Q: The target is a DUF309 domain-containing protein from Bacteria: MEPEFITPNSQRYSVRPFPAYRHLPFTNAHPFLDQDGHSYGEKLTPVDSFTTQNWHHCDEYLYSIDLFNHGFWWEAHERLKYVSIGAGRESEIGQFVQGLIQIAAALLKHFMQEETGASTLAELGAKRLQTFTGLYLGIDVDTLLAQLQDCLKTADAKYPQIHLVIS
The starting binder is an antibody Fv, its heavy and light chains each numbered sequentially: VH: QVQLQQSGPGLVKPSGTLSLTCAVSGASISSNTYSSWVRQSPGRGLEWIGGIAGNGRKFYSPSLKSRVTMSVDQPKNQFSLHLTSVTAADTAVYYCARQDDTDDYWGQGTLVTVSS VL: DIQLTQSPSSLSVSVGDRVTITCRASQAAFKELAWYQQKPGKAPKLLLYADGLLASGVPSRFSGSGSGTDFTLTISSLQPEDFATYYCQHDSNRQFFGGGTKVEIK

Folding the sequences together gives this model.
């Protein structure tokens, strides 16, 4: 089962290889906790620092965007938690990253046909992001939110992707 | 309206097999849900036994894995628990449960006593 | 596998009190933690799921938070109907429960 995306050949921002599979909770191995999980034995640690000045050098952030853009939504939301901690969870940046975490989780639930959970998480994520206009951490917020709304509105909609603006 | 109805004997002899069935009404057992069994010994806490995902993948508690089998009967919309080689330590109230998106559903509970 | 340790094991409280129950995971729980309420003779009832979201029909006086291995359930103003035992659960492929916390109304 493969999700369809708005842009099939999305740009990569990290050189790290994708995981062997997309985790779908309760259907395949837990990536970190099950012995046959694709990241078994890996220990995630908070990013040391994550700011508006250094985000484009943070490989964990860039890799998480690659994961998001290729349907590894569980993996993206999980790694972004450690980026949020690095920014400070209560900071402006940390709250923005928390919104991205919620959007990734919403897309995962939508893919799994869990529409009530998907709508709840999407609304919470959108509420966090909507106070940020224009570009933030390289993300065109209005475009992402429009794509999210379109994705959840129809069963045949294509999944959102983030095109980072590095300049 | 989703309801879970448990059935099975409440008394099992030591070294025998505990067998319980959970009938689901108001929803399909083969949908995107997780069907599970949980037990609670008298005066003690909840213990997860195992679960079956909608795709048929099974997960068992490591402490019970060698003695437990779970199965699905799709035509009857039922899932079952079998626990072999029981002892007095397996005396508990057994619950079936279903997780469905943001909702949980539980059976009524079955007290199973392991006694001669 | 993740082991969950709840504290306290029991507490006695008055109506209107703020109640806090903690759940500590043996390793990072990845915010896949749920909370259940169980009244005597009844099946458990889901209160909070994933990252502290309220289950359907659960009053807003219940809230949850967590950081790494430490998670809390808070009842902002205890009501008489909140007398129960509360369990945390790692809501993942293997759904291990904490040991429970009995809340008794004084």
């Amino acid at each position: 089962m493969e999700p369809e995306f708005i842009t099939p050949n999305s740009q990569r921002y990290s050189v790290r290889p994708f995981p062997a599979y997309r985790h779908l909770p309760f259907t395949n191995a837990h990536p970190f906790l099950d012995q046959d999980g694709h990241s078994y034995g890996e220990k995630l640690t908070p990013v040391d620092s994550f700011t508006t000045q250094n985000w484009h050098h943070c490989d964990e952030y860039l890799y998480s965007i690659d994961l998001f853009n290729h349907g590894f939504w569980w993996e993206a939301h999980e790694r972004l938690k450690y980026v949020s901690i690095g920014a400070g969870r209560e900071s402006e940046i940390g709250q923005f990253v928390q919104g991205l975490i919620q959007i990734a989780a919403a897309l995962l639930k939508h893919f799994m046909q869990e529409e009530t959970g998907a709508s709840t998480l999407a609304e919470l994520g959108a509420k966090r992001l909507q106070t940020f206009t224009g570009l933030y951490l390289g993300i065109d917020v209005d475009t992402l939110l429009a794509q999210l709304q379109d994705c959840l509105k129809t069963a045949d909609a294509k999944y959102p992707q983030i095109h980072l603006v590095i300049s | 309206q989703v309801q879970l109805q448990q059935s099975g004997p409440g008394l099992v002899k030591p070294s025998g097999t505990l067998s319980l069935t959970c009938a689901v009404s108001g929803a399909s057992i083969s949908s995107n849900t997780y069907s599970s069994w949980v037990r609670q010994s008298p005066g003690r806490g909840l213990e997860w036994i195992g679960g079956i995902a909608g795709n048929g993948r099974k997960f068992y508690s490591p402490s019970l894995k060698s003695r437990v089998t779970m199965s699905v009967d799709q035509p009857k919309n039922q899932f079952s628990l079998h626990l072999t080689s029981v002892t007095a330590a397996d005396t508990a109230v057994y619950y079936c449960a279903r997780q469905d998106d943001t909702d949980d559903y539980w059976g009524q509970g079955t007290l199973v006593t392991v006694s001669s | 596998d993740i082991q969950l340790t709840q504290s306290p094991s029991s507490l006695s409280v008055s109506v209107g009190d703020r109640v806090t129950i903690t759940c500590r995971a043996s390793q990072a729980a990845f915010k896949e933690l749920a909370w259940y309420q169980q009244k005597p003779g009844k099946a458990p009832k889901l209160l909070l799921y994933a990252d502290g979201l309220l289950a359907s029909g659960v009053p807003s006086r219940f809230s949850g938070s967590g950081s790494g291995t430490d998670f809390t359930l808070t009842i902002s103003s205890l009501q008489p109907e909140d007398f129960a035992t509360y369990y945390c659960q790692h809501d993942s492929n293997r759904q291990f429960f904490g040991g429970g916390t009995k809340v008794e109304i004084k």
Structures and outcomes alike are computed from modelled interfaces, not measured. Trial 1 makes one substitution in CDR-L2, light L53T. Is the variant predicted to lose affinity for the target?

A: Yes, a plain loss of affinity is predicted, and the incumbent stays. Light Leu53 packs on the target's Leu121, while Thr53 hardly reaches it. The likely reason is that threonine is smaller and more polar, so it offers less greasy surface to a leucine.

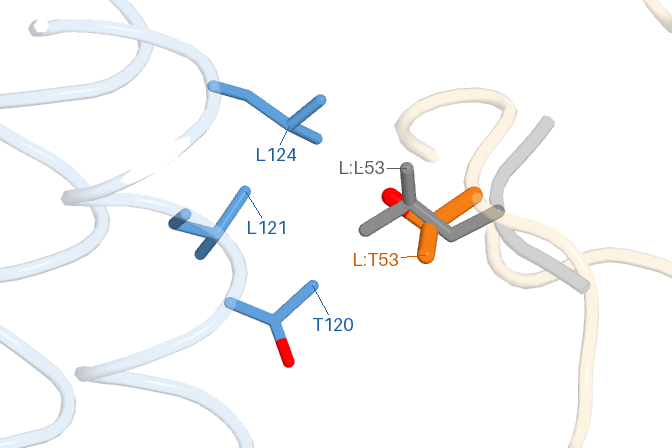
Light L53T near target Thr120, Leu121 and Leu124, with the old side chain gray, the new one orange and the target's residues blue. The close-ups each come from a single predicted structure, whose polar contacts are dashed; the text counts only contacts that most of the models share.

Q: Trial 2 pairs heavy T102V in CDR-H3 with light N93P in CDR-L3. Is the pair expected to be affinity-enhancing or affinity-reducing?

A: Expected to be strongly reducing, so the incumbent stays. The side chain of light Asn93 hydrogen-bonds to the target's Asp34 and to the backbone of its Phe26 and Asn28. Pro93 only packs on Phe26, and Val102 touches the target's Thr116 more lightly than Thr102 does. The whole pose shifts, and heavy Arg57 loses its salt bridge with Asp36. Proline's side chain cannot hydrogen-bond, which probably contributes, but the two substitutions are not separated.

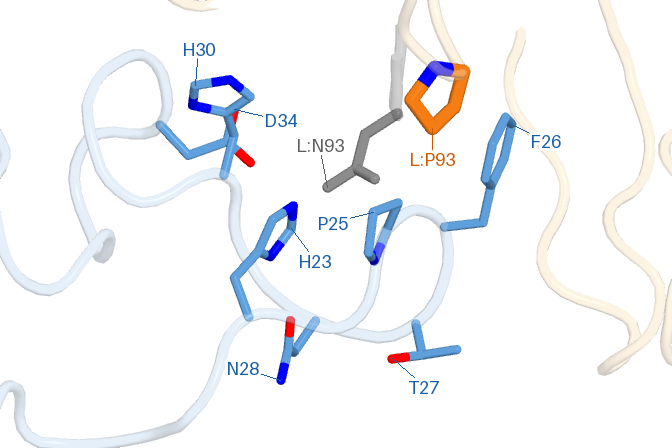
Light N93P near target His23, Pro25, Phe26, Thr27, Asn28, His30 and Asp34.

Q: Trial 3 combines heavy F59Y in CDR-H2, light F30P in CDR-L1 and light S92F in CDR-L3. Hypothetically, would that make this binder worse or better at binding the target?

A: Much worse, by prediction, and the incumbent stays. In the incumbent, light Phe30 packs on the target's His30, Phe32, Leu33 and Glu78, and its backbone hydrogen-bonds to Lys81. Heavy Phe59 packs on Phe26, and light Ser92 lightly touches Phe26 and His30. The model finds no reliable pose for the variant, so its new contacts can't be read. Losing the aromatic ring at light 30 may matter, but no single substitution can be blamed.

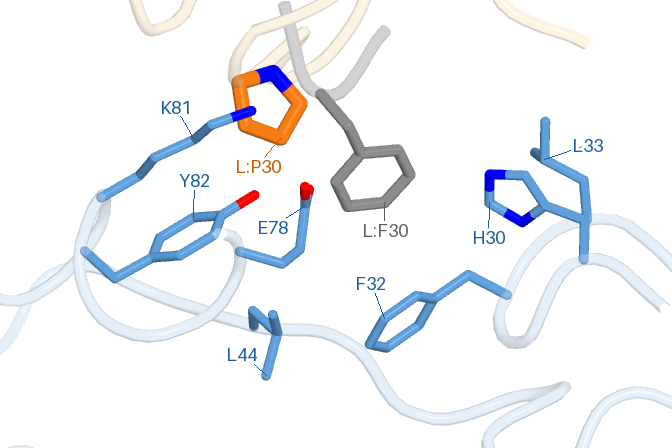
Light F30P near target His30, Phe32, Leu33, Leu44, Glu78, Lys81 and Tyr82.

Q: Trial 4 is light K31F, in CDR-L1. Does it make the modelled association less stable?

A: No, predicted stability is about the same, and the incumbent stays. Light Lys31 packs on the target's Lys81 and sits near Arg89, another positive charge. Phe31 packs instead on His77, Ala105 and Leu121. Meanwhile light Gln27 loses Leu33, and light Phe30 loses His30 and Glu78. The new aromatic packing and these losses perhaps cancel.

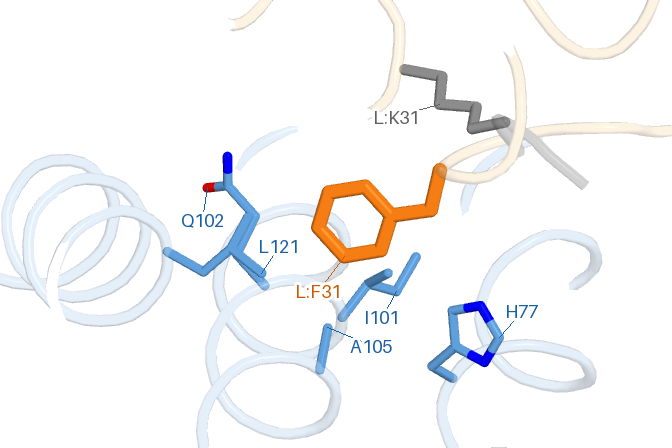
Light K31F near target His77, Ile101, Gln102, Ala105 and Leu121, with the old binder laid onto the new pose.

Q: Trial 5 joins heavy N55L in CDR-H2 to light Q95K in CDR-L3. Is this variant predicted to lose affinity?

A: Yes, a large loss is predicted, and the incumbent stays. The side chain of heavy Asn55 hydrogen-bonds to the backbone of the target's Thr27 and packs on that residue; light Gln95 only brushes Phe26. Again no trustworthy pose emerges. Leucine cannot make the hydrogen bond, a plausible cause, though Q95K is not ruled out.

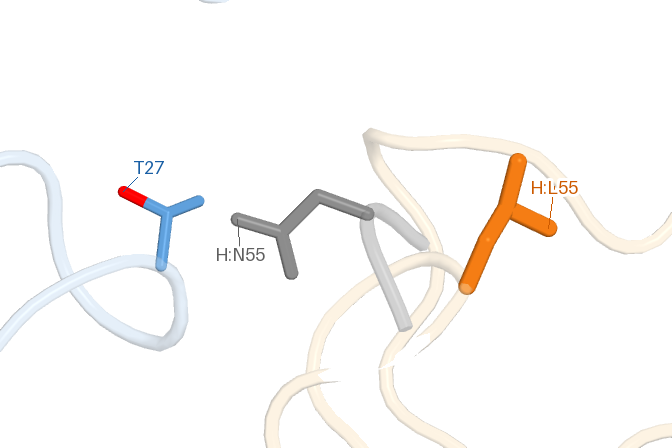
Heavy N55L near target Thr27, with the variant laid onto the earlier design's pose.

Q: Trial 6 puts heavy T102V and light K31F together. Is the pair expected to be enhancing or reducing?

A: Expected to be enhancing, by a plain margin, so this design becomes the incumbent. Val102 still packs on the target's Thr116. Light Phe31 now packs on Ile101 and Gln102, light Ala28 on Tyr82 and light Phe30 on Lys81, while light Glu32 gains a hydrogen bond to His77. Some packing on Phe26 and Leu33 is lost. An aromatic ring seems to suit this helical surface better than a lysine near Arg89, yet K31F alone made little difference, and T102V is untested alone.

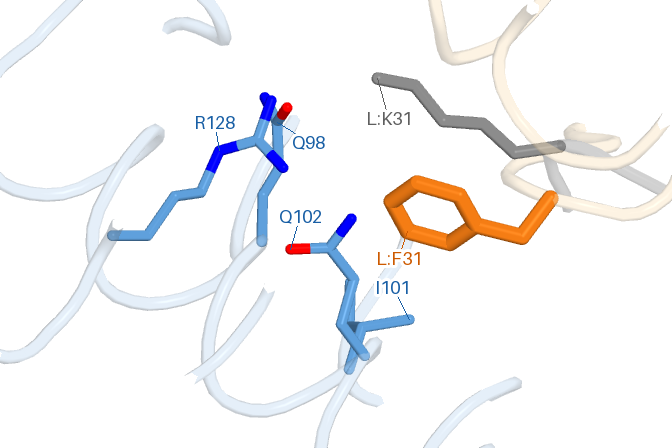
Light K31F near target Gln98, Ile101, Gln102 and Arg128, with the old binder laid onto the new pose.

Q: Trial 7 changes that incumbent with heavy A53M and heavy R57L, both in CDR-H2, plus light F31V. Hypothetically, is it worse or better at binding?

A: Much worse, the predictions say, and the incumbent stays. Met53 gains packing on the target's Phe26. Heavy Arg57 gives up a salt bridge with Asp36, and Leu57 packs on Thr27 instead. Light Val31 only grazes Lys81, and heavy Asn55 loses its contacts with Thr27. Valine's smaller, non-aromatic side chain may cover too little, but the three effects cannot be untangled.

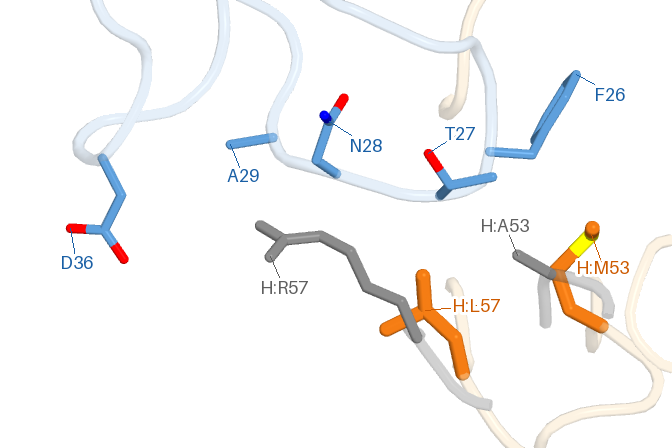
Heavy R57L and heavy A53M near target Phe26, Thr27, Asn28, Ala29 and Asp36.

Q: Trial 8 is light S92D, in CDR-L3. Does it make the modelled association less stable?

A: No, the association is predicted to become plainly more stable, and this design is the new incumbent. Light Ser92 lightly touches the target's Phe26 and His30. Asp92 hydrogen-bonds to His23 and Trp74 and packs on His23, Pro25 and His30. An acidic side chain probably suits a patch with two histidines and a tryptophan that can hydrogen-bond.

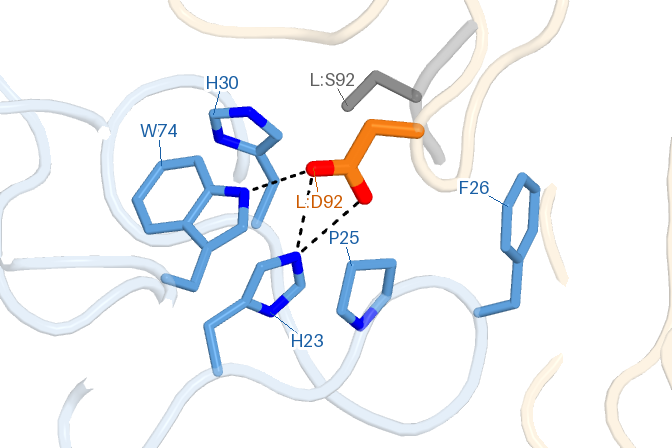
Light S92D near target His23, Pro25, Phe26, His30 and Trp74.

Q: Trial 9 takes heavy Y34N in CDR-H1 with light F30D and light N93V. Does this variant lose predicted affinity?

A: Yes, heavily, and the incumbent stays. Asn34 still packs on the target's Phe26, as Tyr34 does. Light Phe30 packs on Phe32, Leu33 and Leu44, whereas Asp30 packs on Lys81. Val93 packs on Pro25 and Phe26 but loses Asn93's hydrogen bonds to the backbone of Phe26 and Asn28. The pose shifts, and light Asp92 loses its hydrogen bond to His23. Valine's inability to hydrogen-bond is a likely factor, not an isolated one.

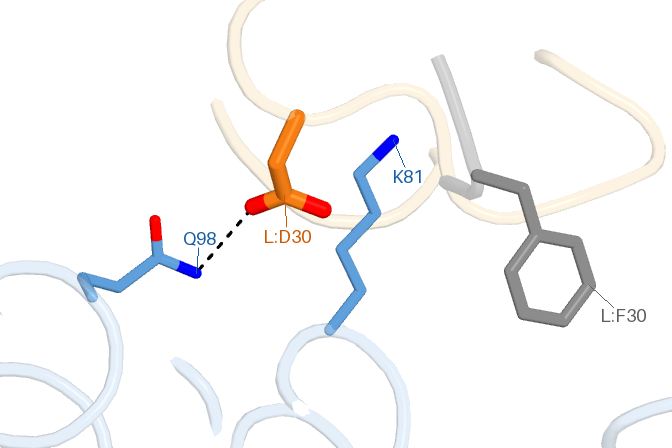
Light F30D near target Lys81 and Gln98, with the old binder laid onto the new pose.

Q: Trial 10 is light A29I, in CDR-L1. Is it expected to be enhancing or reducing?

A: Expected to be reducing, plainly, so the incumbent stays. Light Ala29 grazes the target's Glu78 and Tyr82, and Ile29 merely grazes Lys81. Nearby, light Glu32 loses its hydrogen bond to His77 and light Asp92 its bond to Trp74. The bulkier side chain perhaps disturbs its neighbours without earning a contact of its own.

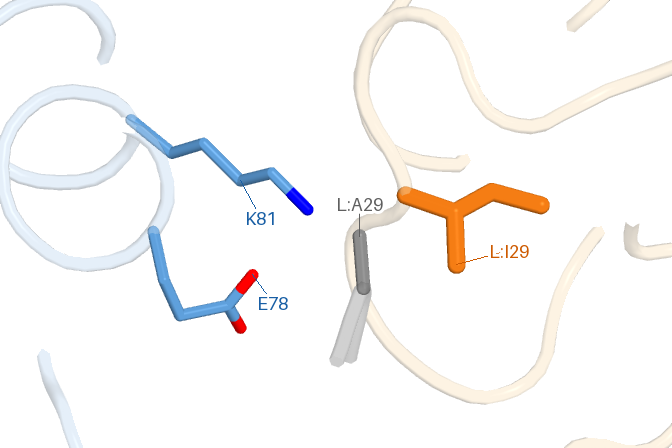
Light A29I near target Glu78 and Lys81.

Q: Trial 11 pairs light A28P in CDR-L1 with light A50K in CDR-L2. Hypothetically, worse or better?

A: Worse, by a plain predicted margin, and the incumbent stays. Pro28 packs on the target's Tyr82 and Ile85, and Lys50 packs on Leu121, where both alanines made only light contact. Light Glu32 loses its hydrogen bond to His77. The added packing does not explain a loss; one possibility is that Lys50 brings a positive charge near the target's Lys109.

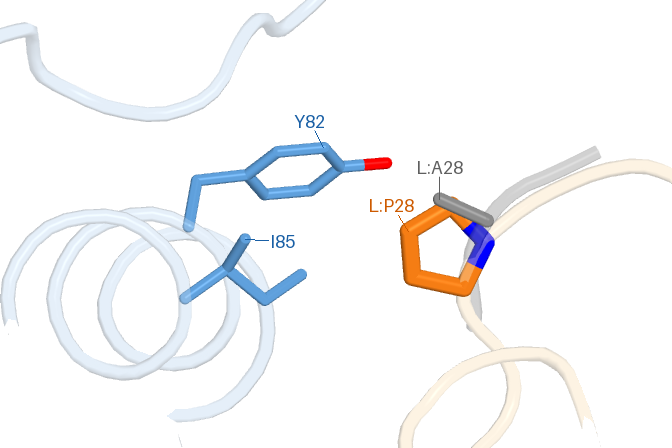
Light A28P near target Tyr82 and Ile85, with the old binder laid onto the new pose.

Q: Trial 12 is heavy D101N, in CDR-H3. Does the modelled association become less stable?

A: Yes, much less stable by prediction, and the incumbent stays. The side chain of heavy Asp101 hydrogen-bonds to the backbone of the target's Glu115, Thr116 and Gly117, where a helix begins. Asn101 holds no steady contact, and heavy Val102 loses Thr116 too. The negative charge seems to strengthen those backbone bonds, enough to outweigh having Glu114 close by.

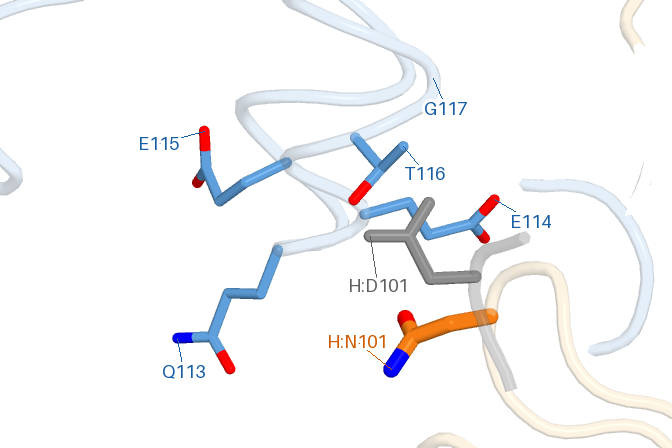
Heavy D101N near target Gln113, Glu114, Glu115, Thr116 and Gly117.

Q: Trial 13 joins heavy Q99K in CDR-H3 to light A29I. Is affinity predicted to be lost?

A: Yes, plainly, and the incumbent stays. Heavy Gln99 has no steady contact, while Lys99 packs on the target's Phe26. Ile29 again only grazes Lys81. Light Leu53 loses Leu121, and light Asp92 loses His23 and Pro25. Since A29I also loses alone, its extra bulk is the likelier cause, though Q99K is not cleared.

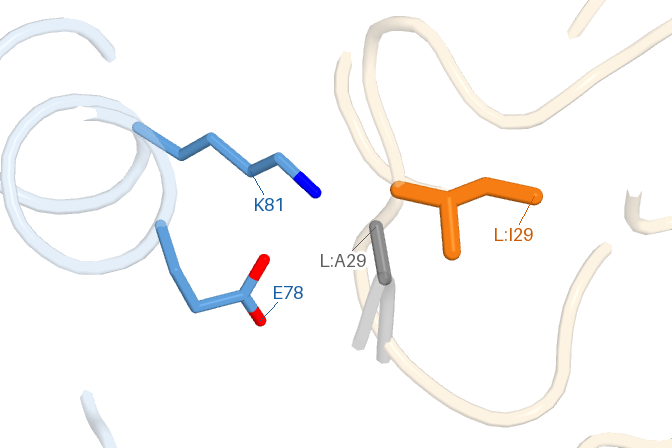
Light A29I near target Glu78 and Lys81.

Q: Trial 14 combines heavy Q99K, light L53T and light R94Y, the last in CDR-L3. Enhancing or reducing?

A: Expected to be plainly enhancing, and this design becomes the incumbent. Light Arg94 has a salt bridge with the target's Asp34; Tyr94 hydrogen-bonds to Asp34 and packs on it, His30 and Leu33. Thr53 keeps Thr120 but gives up Gly117 and Leu121, and Lys99 finds no steady contact. Tyrosine's aromatic surface is the likeliest source of the gain, but the trial does not isolate it.

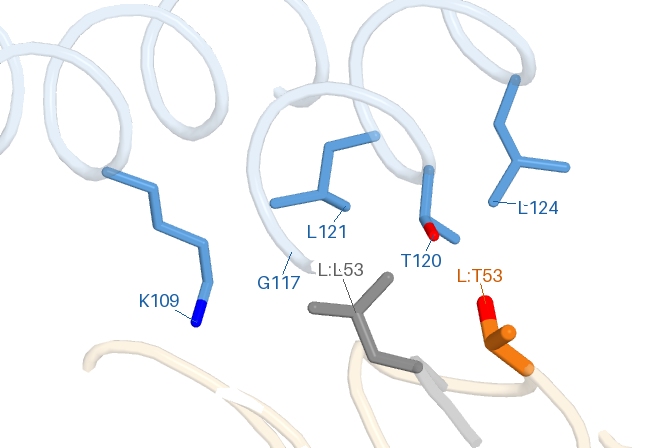
Light L53T near target Lys109, Gly117, Thr120, Leu121 and Leu124.

Q: Trial 15 is light Y94H. Hypothetically, does it make the binder worse or better?

A: Worse, plainly, according to the predictions, and the incumbent stays. His94 keeps the hydrogen bond to the target's Asp34 but loses the packing on His30 and Leu33. Heavy Arg57 and Phe59 gain packing on Asn28, which does not make up for it. The smaller, more polar ring probably covers too little.

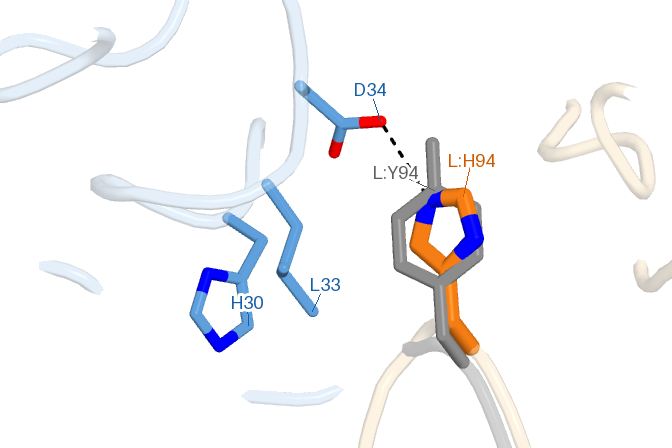
Light Y94H near target His30, Leu33 and Asp34.

Q: Trial 16 pairs heavy R57Y in CDR-H2 with light D91E in CDR-L3. Is the modelled association less stable?

A: No, predicted stability is about the same, and the incumbent stays. Heavy Arg57 has salt bridges with the target's Asp34 and Asp36 and packs on Ala29; Tyr57 packs on Thr27 and Asn28. Light Asp91 barely meets Phe26, and Glu91 has no steady contact. Aromatic packing may stand in for the lost charge pairing.

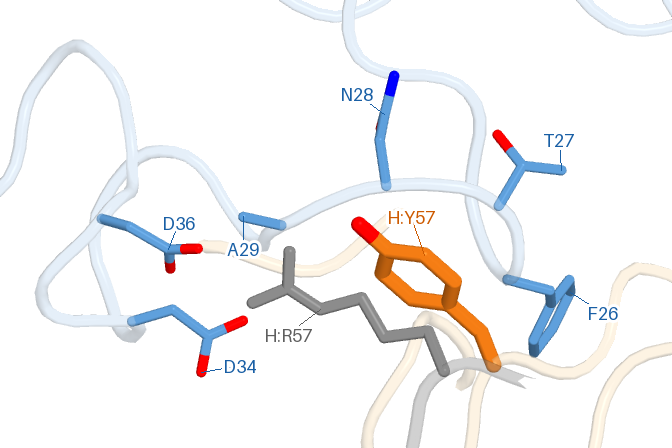
Heavy R57Y near target Phe26, Thr27, Asn28, Ala29, Asp34 and Asp36.

Q: Trial 17 joins light F30N to light N93G. Does the variant lose predicted affinity?

A: Yes, by a large margin, and the incumbent stays. Asn30 packs on the target's Lys81 and hydrogen-bonds to Gln98, replacing a backbone hydrogen bond from Phe30 to Lys81. Gly93 barely meets Phe26, and Asn93's hydrogen bonds to the backbone of Phe26 and Asn28 are gone. Glycine has no side chain to make them, a probable but unisolated cause.

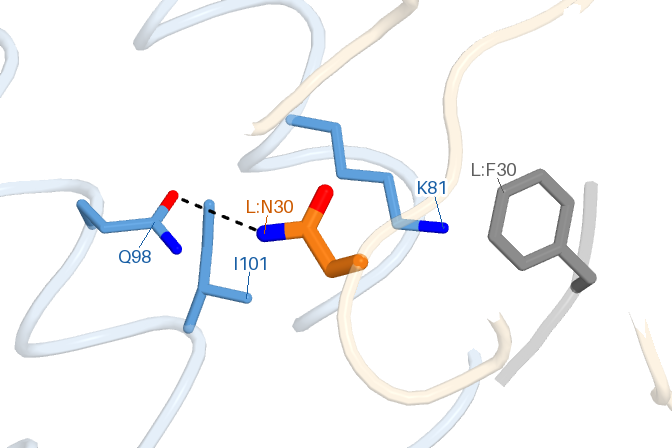
Light F30N near target Lys81, Gln98 and Ile101, with the old binder laid onto the new pose.

Q: Which design is the overall best?

A: The one from trial 14, predicted to bind far better than the start. It carries heavy Q99K and T102V, and light K31F, L53T, S92D and R94Y: VH: QVQLQQSGPGLVKPSGTLSLTCAVSGASISSNTYSSWVRQSPGRGLEWIGGIAGNGRKFYSPSLKSRVTMSVDQPKNQFSLHLTSVTAADTAVYYCARKDDVDDYWGQGTLVTVSS VL: DIQLTQSPSSLSVSVGDRVTITCRASQAAFFELAWYQQKPGKAPKLLLYADGTLASGVPSRFSGSGSGTDFTLTISSLQPEDFATYYCQHDDNYQFFGGGTKVEIK

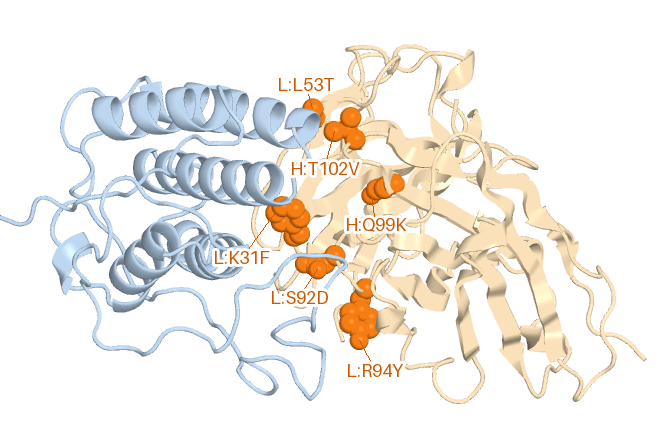
The whole final complex, with the target pale blue, the binder pale orange and the side chains that differ from the start as orange spheres.

Q: What does this target want from a binder?

A: The clearest predictions come from substitutions made alone. They favor an acid at heavy 101 for the backbone at Glu115 to Gly117, an acid at light 92 for His23 and Trp74, tyrosine rather than histidine at light 94 beside His30 and Leu33, and a small residue at light 29.

Other lessons rest on combinations. Light 93 appears to need asparagine's hydrogen bonds to the Phe26 and Asn28 backbone: proline, valine and glycine all sit in large losses. Phenylalanine looks best kept at light 30, and asparagine at heavy 55. A large aromatic at light 31 suits the helical surface, though its benefit appears only alongside T102V. Heavy 57 seems to accept arginine or tyrosine, while leucine appears only in a losing trio. Light 53 depends on context, since threonine loses alone yet belongs to the best design.

What to avoid, then, is trading a hydrogen-bonding side chain for a greasy one at the Phe26 to Asn28 loop, neutralizing heavy Asp101, or adding bulk at light 29.